# Swaps in an antibody Fv against a thioredoxin family protein

The target, a thioredoxin family protein from Alphaproteobacteria: MKDVIVYGPGCKRCETAAEMVKEAARKLGIEVKVTKETDYARIAMAGVASTPGIAIDGKLVHAGGLPDPARLEAWLAEG

The starting Fv: VH: DVQLQESGPGLVKPSQSLSLTCTVTGYSIDGGHEWNWIRQFPGNELEWMGYIYYGARTYYNPSLKSRISITRDTSKNQFFLQLNPVTTEDTATYYCARTEGEYNILAYWGQGTLVTVSA VL: DIKMTQSPSLMSASPGEKVTMTCSASSSVFTVYWYQQKPRSSPKPWIYLTSNLASGVPARFSGSGSGTSYSLTISSMEAEDAATYYCQQNEGLADTFGAGTKLEIK

This is the structural model for those sequences.
């Protein structure tokens, strides 16, 4: 099971990013736990200057707009 | 060179459906970005209506939720707005626009098409 | 939902004057965007991520702010700057625009 954090203030793109993570996980047959981080200071400290940000198992892999679906699948598939 | 162009009927009767097409050249609509409909009322107020994301998901302004549909045809590189039913308050200039995915700005806009809703 | 309130709704400036217009958000946002619109034209991207100038925007323009309070400044007004300027947030459930500030040359 992978821990995924979606950083953002509850925006529509943040909601879309969270759904993209769940959909990619379903396609790959893996379990994920998706947590939304909405606190302004925590988002900034994570290095997210433009939302949404996506971290997988503590590693920030994406920030700024919606991720490419194929890249998201690759990030989730890594070990 | 990315270009967007709106087309569709300029006059629609109340209680009918408004249908518009955005034709995109210079970029494939399933290759990236968010593809938006925005309208501008006669008093110049702008309203974001919704978008279709390059992965095909849609997001709509909650104020329009029961009336709006955004769809696409990737083979023609077009995306569409349907608003049903309409009233005279839907009279506006309708724009299609692309959100730049990296910076989240509406970077490319069509020229706009005026739609008048009148009996 | 996040309401954007622009002030003033209408203003005039002589060539060479410093111009400042404001945009207030009903709740904190991370960033705002600005668009310029001239009559019979579609809006143009003007300032992104609060303070970055879009391509082709003259250096006399600047943007600033944080939280709920943002502004667009023209250091020295020129005739071609006469336009309506809209601010926008795109973090809420819907993108929302301010009502615009119409800037006239005088």
């Amino acid at each position: 099971m992978k821990d995924v954090i979606v950083y953002g203030p509850g925006c529509k793109r943040c909601e879309t990013a969270a759904e993209m993570v769940k959909e990619a996980a379903r396609k790959l047959g893996i379990e994920v736990k998706v947590t939304k981080e909405t606190d302004y200071a925590r988002i900034a400290m994570a290095g997210v200057a433009s939302t949404p940000g996506i971290a997988i198992d503590g590693k920030l892999v994406h920030a700024g707009g919606l991720p490419d679906p194929a890249r998201l699948e690759a990030w989730l598939a890594e070990g | 060179d990315v270009q967007l162009q709106e087309s569709g009927p300029g006059l629609v009767k109340p209680s009918q459906s408004l249908s518009l097409t955005c034709t995109v050249t210079g970029y494939s609509i399933d290759g990236g970005h968010e593809w938006n409909w925005i309208r501008q009322f006669p008093g110049n107020e702008l309203e974001w209506m919704g978008y279709i994301y390059y992965g095909a998901r849609t997001y709509y302004n909650p104020s329009l939720k029961s009336r709006i549909s955004i769809t696409r045809d990737t083979s023609k590189n077009q995306f569409f707005l349907q608003l049903n039913p309409v009233t005279t308050e839907d009279t506006a200039t309708y724009y299609c626009a692309r959100t730049e995915g990296e910076y989240n700005i509406l970077a490319y806009w069509g020229q706009g098409t005026l739609v008048t809703v009148s009996a | 939902d996040i309401k954007m309130t622009q002030s003033p709704s209408l203003m005039s400036a002589s060539p060479g004057e410093k111009v400042t217009m404001t945009c207030s958000a009903s709740s904190s946002v991370f960033t705002v965007y600005w668009y310029q619109q001239k009559p019979r034209s579609s809006p143009k991207p003007w300032i992104y991520l609060t303070s970055n100038l879009a391509s082709g925007v003259p250096a006399r323009f600047s943007g600033s702010g944080s939280g709920t309070s943002y502004s667009l400044t023209i250091s020295s007004m020129e005739a071609e700057d006469a336009a309506t300027y809209y601010c926008q947030q795109n973090e809420g459930l819907a993108d929302t625009f301010g009502a615009g500030t119409k800037l006239e040359i005088k």

The site combined helical target residues, including K12, R13, M20 and Y40, with loops around G10, S50 and L66. At the start, heavy E34 formed a salt bridge with target R13, and light D95 with both K12 and R13. Heavy Y53 lay against target M20 and L66, while light F30 covered P9, Y40, I43 and T51.

All structures and binding outcomes here were computed, not measured. Binder residues are marked heavy or light and numbered sequentially along each chain; unmarked residues are the target's. Each trial modified the incumbent, the best design so far.

## Trial 1: light S28→R/T31→N

Modelled with the target, the light S28→R/T31→N variant appeared to bind more strongly and became the incumbent. Neither original residue had a steady contact. Light R28 now rested against target Y40, and light N31 hydrogen-bonded to the A49 backbone. Either addition could explain the gain.

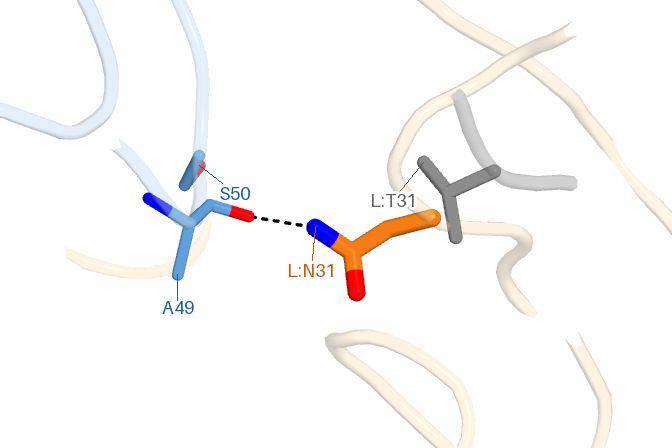
Light T31→N near target A49 and S50, with the old side chain gray, the new one orange and target residues blue. Dashes in these pictures mark polar contacts in a single prediction; the text counts only contacts that most of the models share.

## Trial 2: heavy R57→Y/light V29→L

Heavy R57→Y/light V29→L was predicted to favor complex formation greatly, and both swaps were kept. Heavy R57, in CDR-H2, had formed salt bridges with target E19 and E23; tyrosine instead lay across T16, E19 and M20. Exposed salt bridges often contribute little, so covering this helix with a ring may have been worth more. Heavy Y53 also gained hydrogen bonds to the target backbone, while light residue 29 only grazed Y40 before and after.

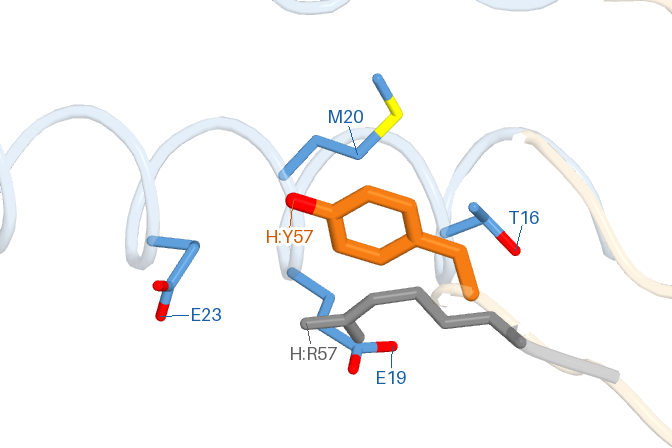
Heavy R57→Y beside target T16, E19, M20 and E23.

## Trial 3: heavy Y53→K/light R28→N/L49→Y

Following these swaps, the target was expected to be bound far worse than by the incumbent. No reliable pose emerged. Heavy Y53 had contacted target M20 and L66 and hydrogen-bonded to the L66 and P67 backbone. Lysine plausibly suited that greasy patch poorly, although the light swaps may have contributed.

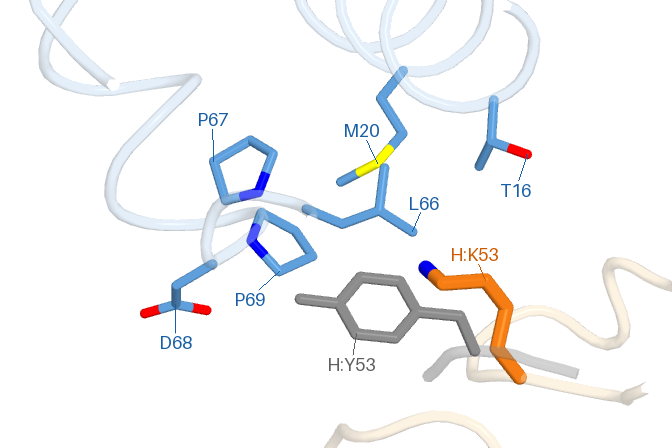
Heavy Y53→K near target M20, L66 and P67.

## Trial 4: heavy Y57→K/G101→M/light F30→G

The model suggested that these swaps left affinity far lower than before. The variant could not be placed with confidence. It lacked both the heavy Y57 ring and the light F30 ring, which had covered target Y40, I43, A44 and T51. Methionine also added bulk where heavy G101 had skimmed G64 and G65.

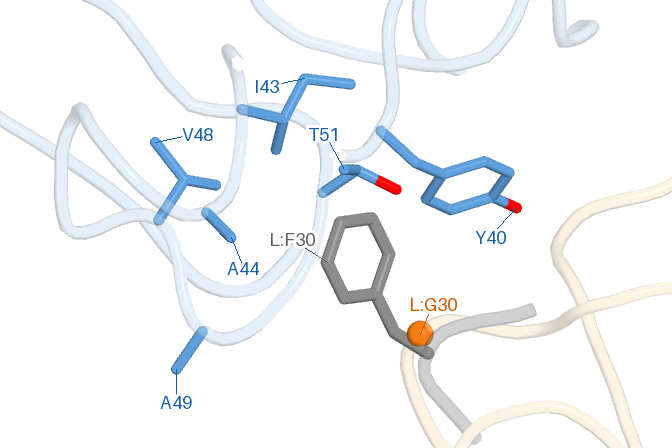
Light F30→G near target Y40, I43, A44 and T51.

## Trial 5: heavy Y59→Q/light L93→I

Heavy Y59→Q/light L93→I seemed to do nothing for predicted binding, so the incumbent stayed. Glutamine kept the tyrosine's contact with target K12 and exchanged E15 packing for a hydrogen bond to T16. Light I93 retained a backbone bond to G10 but lost the packing there. Gains and losses may have cancelled.

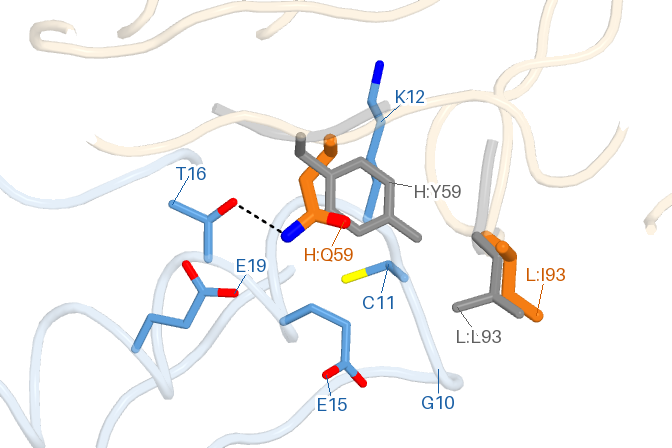
Heavy Y59→Q/light L93→I around target G10, K12, E15 and T16.

## Trial 6: heavy Y54→F/Y57→M/light E91→N

With these swaps, the binder was predicted to grip the target worse. Lacking a hydroxyl, heavy F54 lost the hydrogen bond to target D68. Heavy M57 reached the same residues as tyrosine, though perhaps less snugly. Light N91 settled against P9, while nearby light L93 lost its hold on G10.

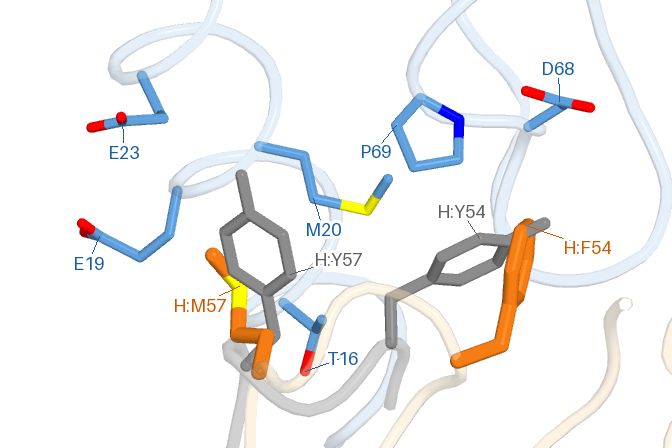
Heavy Y54→F/Y57→M near target T16, M20, D68 and P69.

## Trial 7: heavy D30→A/light L93→I

In the modelled complex, heavy D30→A/light L93→I seemed no different as a binder and was not kept. Heavy residue 30 had no steady contact in either form. Light I93 gave up leucine's packing and backbone bond with target G10, suggesting that these were dispensable.

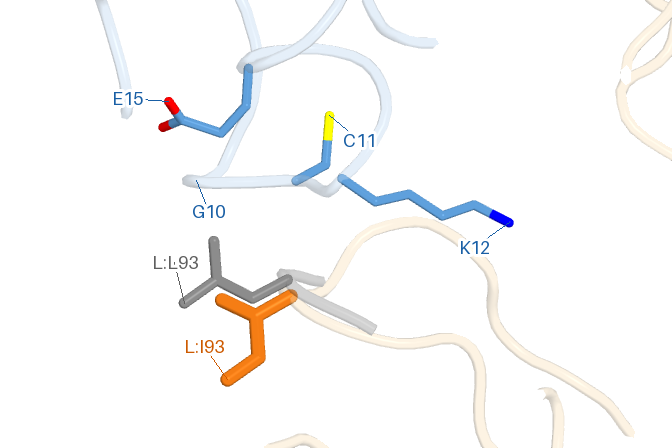
Light L93→I beside target G10, C11 and K12.

## Trial 8: heavy Y53→R/T99→L

Heavy Y53→R/T99→L was computed to disfavor complex formation strongly. Arginine abandoned target M20, L66 and P67 for contact with T16 and a salt bridge to E23, and heavy Y57 slipped off T16 and E19. Heavy residue 99 still only brushed R13. The new charge pair apparently could not replace the tyrosine's packing and hydrogen bonds.

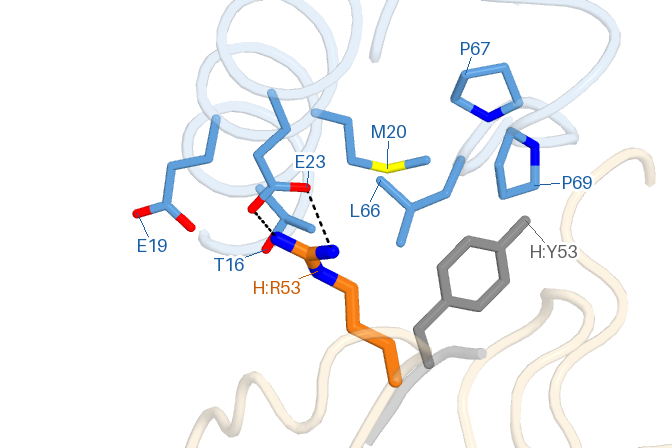
Heavy Y53→R among target T16, M20, E23 and L66.

## Trial 9: heavy Y54→K/Y57→T

After heavy Y54→K/Y57→T, predicted binding was worse than the incumbent's. Heavy K54 replaced a hydrogen bond to target D68 with a salt bridge, but the short heavy T57 reached only M20, losing T16 and E19. Reduced coverage of the helix was a plausible cause.

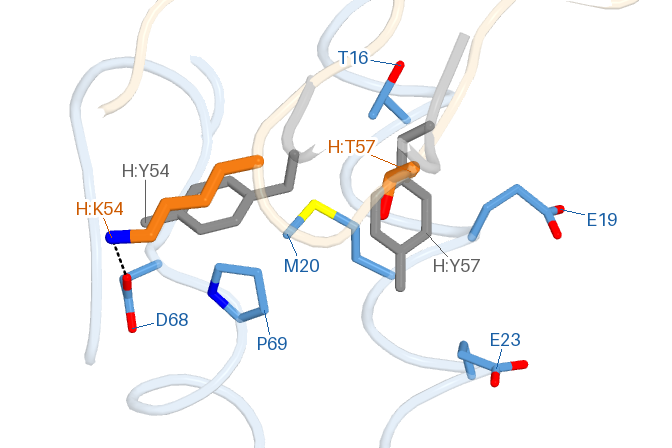
Heavy Y54→K/Y57→T near target T16, E19, M20 and D68.

## Trial 10: heavy Y54→Q/N104→F/light D95→S

The model put affinity lower after these swaps. Heavy Q54 preserved the contacts with target D68 and P69. Heavy F104, in CDR-H3, gained packing against G64 and G65 but lost a hydrogen bond to S50, and light S95 could not keep the K12 salt bridge. Either polar loss may have mattered, as may light F30 leaving I43 and T51.

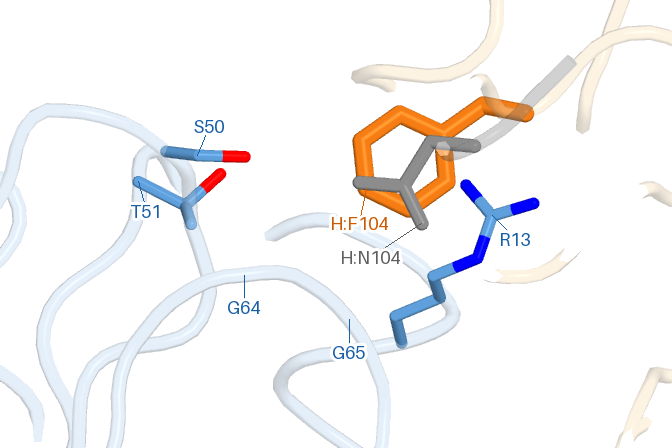
Heavy N104→F among target R13, S50, G64 and G65.

## Trial 11: heavy E34→W/light N90→Y/E91→W

This change seemed to hurt predicted binding badly and gave no trustworthy pose. It removed the salt bridge from heavy E34 to target R13 and introduced three large rings near the P9 to R13 stretch. Lost charge pairing and crowding were both possible causes.

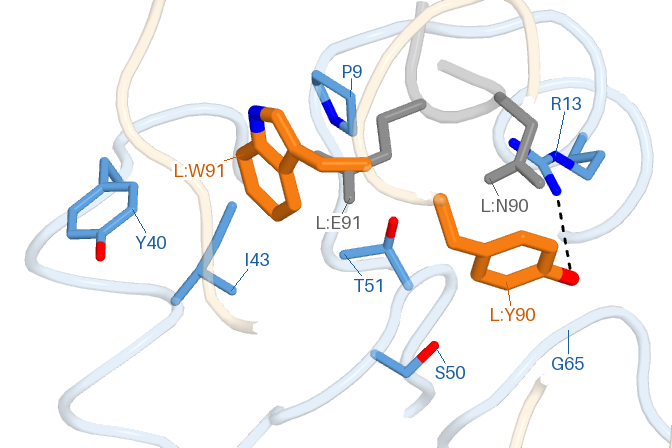
Light N90→Y/E91→W near target P9, R13 and T51.

## Trial 12: heavy E34→R/Y53→R/light L93→G

With these swaps, the computed grip was far worse, and the pose was too uncertain to assign contacts. Heavy R34 put a positive charge where an acid had paired with target R13, probably inviting repulsion. Heavy Y53 was again missing, as was the light L93 side chain beside G10.

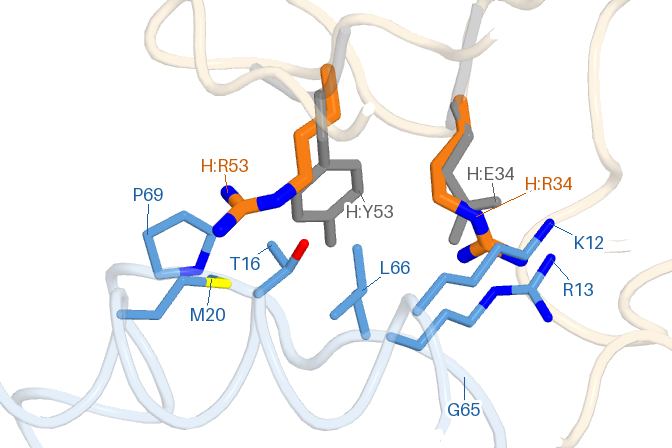
Heavy E34→R/Y53→R, laid onto the incumbent's pose, near target R13, M20 and L66.

## Trial 13: heavy G32→A/Y54→N/light F30→L

This variant was modelled as a stronger binder and became the incumbent. The contacts did not readily explain why. Heavy A32 only grazed target D68, heavy N54 kept P69 but lost the D68 hydrogen bond, and light L30 retained just Y40. Elsewhere, heavy N104 gained a hydrogen bond to R13 and light E91 met P9, perhaps compensating.

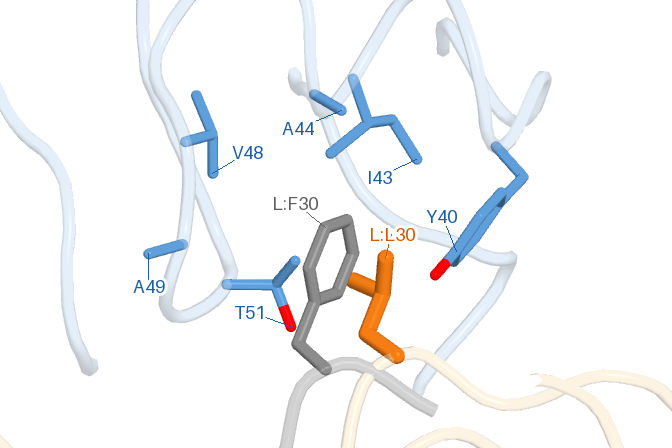
Light F30→L near target Y40, I43, A44 and T51.

## Trial 14: heavy D30→A/Y59→Q/T99→V

Heavy D30→A/Y59→Q/T99→V was predicted to favor complex formation, and all three were carried forward. Heavy Q59 again traded target E15 for a hydrogen bond to T16. Heavy A30 made no steady contact, and heavy V99, like threonine, hardly reached R13. The first two swaps had appeared in neutral trials, but in a different background, so the credit could not be assigned.

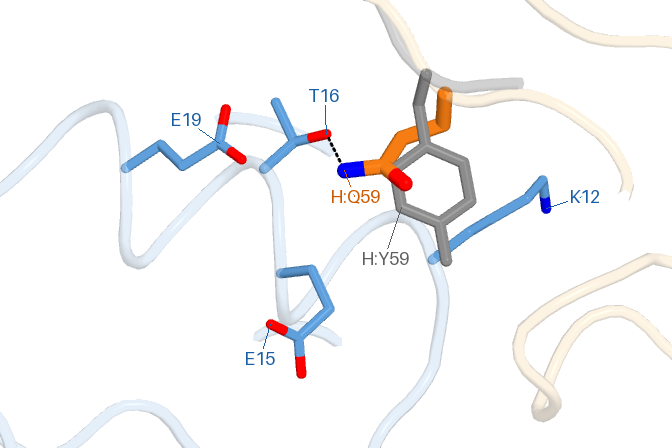
Heavy Y59→Q beside target K12, E15 and T16.

## Trial 15: heavy Q59→L/light R28→S/L93→Y

Following these swaps, the target was expected to be held far more weakly than by the incumbent. Heavy L59 stayed against target K12 but could not hydrogen-bond to T16. Light S28 still touched Y40 but lost its backbone bond there, while light Y93 gained one to G10. Heavy G101 also lost its bond to G65, so several losses may have added up.

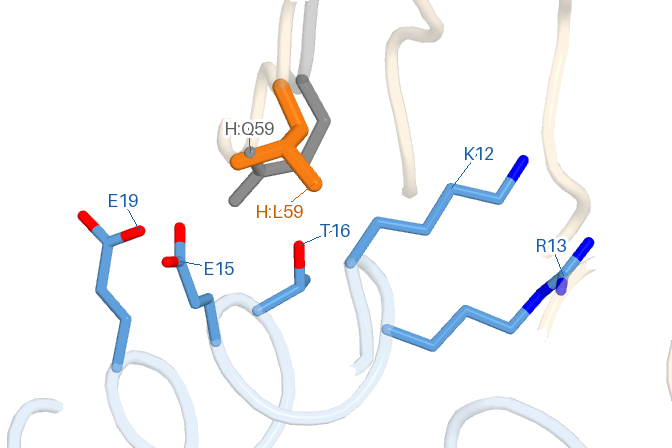
Heavy Q59→L beside target K12 and T16.

## Trial 16: heavy Y57→S/Q59→D/light R28→S

The model suggested that these swaps left affinity far lower. Heavy S57 kept none of the tyrosine's contacts, heavy D59 lost the bond to target T16, and light S28 held Y40 only through its backbone. Heavy W48 and Y51 also came away from K12. The shorter side chains probably left the helix poorly covered.

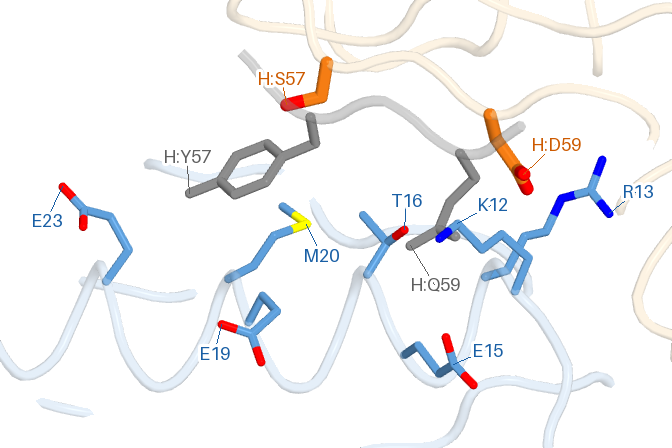
Heavy Y57→S/Q59→D along target K12, T16, E19 and M20.

## Trial 17: light L29→H/L93→M

Light L29→H/L93→M seemed to make no difference to predicted binding and was not kept. Both leucines had been marginal contacts. Light H29 made a backbone hydrogen bond to target Y40, and light M93 engaged G10 and E15. Heavy chain losses at G65, L66 and P69 may have offset these gains.

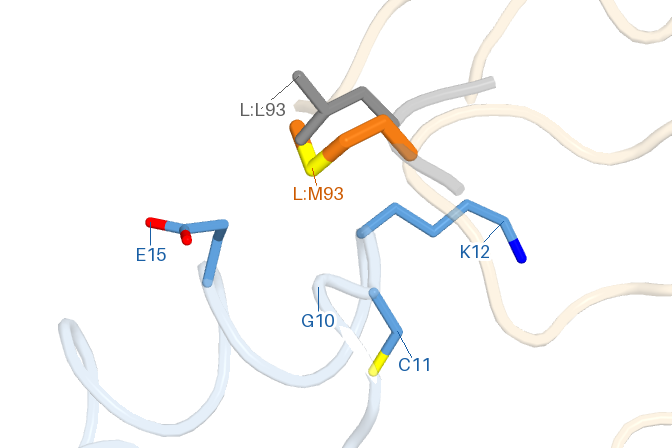
Light L93→M near target G10, K12 and E15.

## The resulting design

The best design came from trial 14 and was predicted to bind far better than the start. It carried heavy D30→A/G32→A/Y54→N/R57→Y/Y59→Q/T99→V and light S28→R/V29→L/F30→L/T31→N.

Its sequence: VH: DVQLQESGPGLVKPSQSLSLTCTVTGYSIAGAHEWNWIRQFPGNELEWMGYIYNGAYTQYNPSLKSRISITRDTSKNQFFLQLNPVTTEDTATYYCARVEGEYNILAYWGQGTLVTVSA VL: DIKMTQSPSLMSASPGEKVTMTCSASSRLLNVYWYQQKPRSSPKPWIYLTSNLASGVPARFSGSGSGTSYSLTISSMEAEDAATYYCQQNEGLADTFGAGTKLEIK

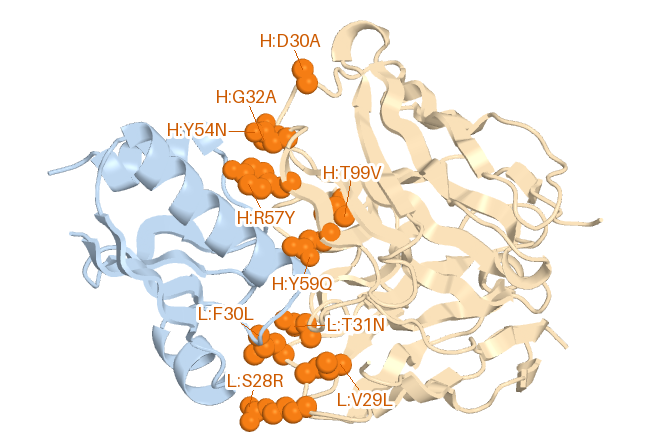
The whole final complex, with the target pale blue, the binder pale orange and side chains that differ from the start as orange spheres.

## What this target wanted

The predictions favored tyrosines at heavy 53 and 57, the first spanning target M20 and the L66 loop, the second covering T16, E19 and M20. They also favored keeping acids at heavy 34 and light 95, opposite target R13 and K12.

Around this core, the best design used amides for hydrogen bonds: heavy Q59 to target T16, heavy N104 to R13 and S50, and light N31 to A49. Light R28 and a hydrophobic light 30, where leucine sufficed, held Y40. Light 93 tolerated isoleucine or methionine.

Since swaps always came in groups, these preferences remained inferences. The predictions argued against positive charge at heavy 34 or 53, short side chains at heavy 57, glycine at light 30 and clustered bulky rings near target R13. A new salt bridge did not rescue variants that had lost the packing of either core tyrosine.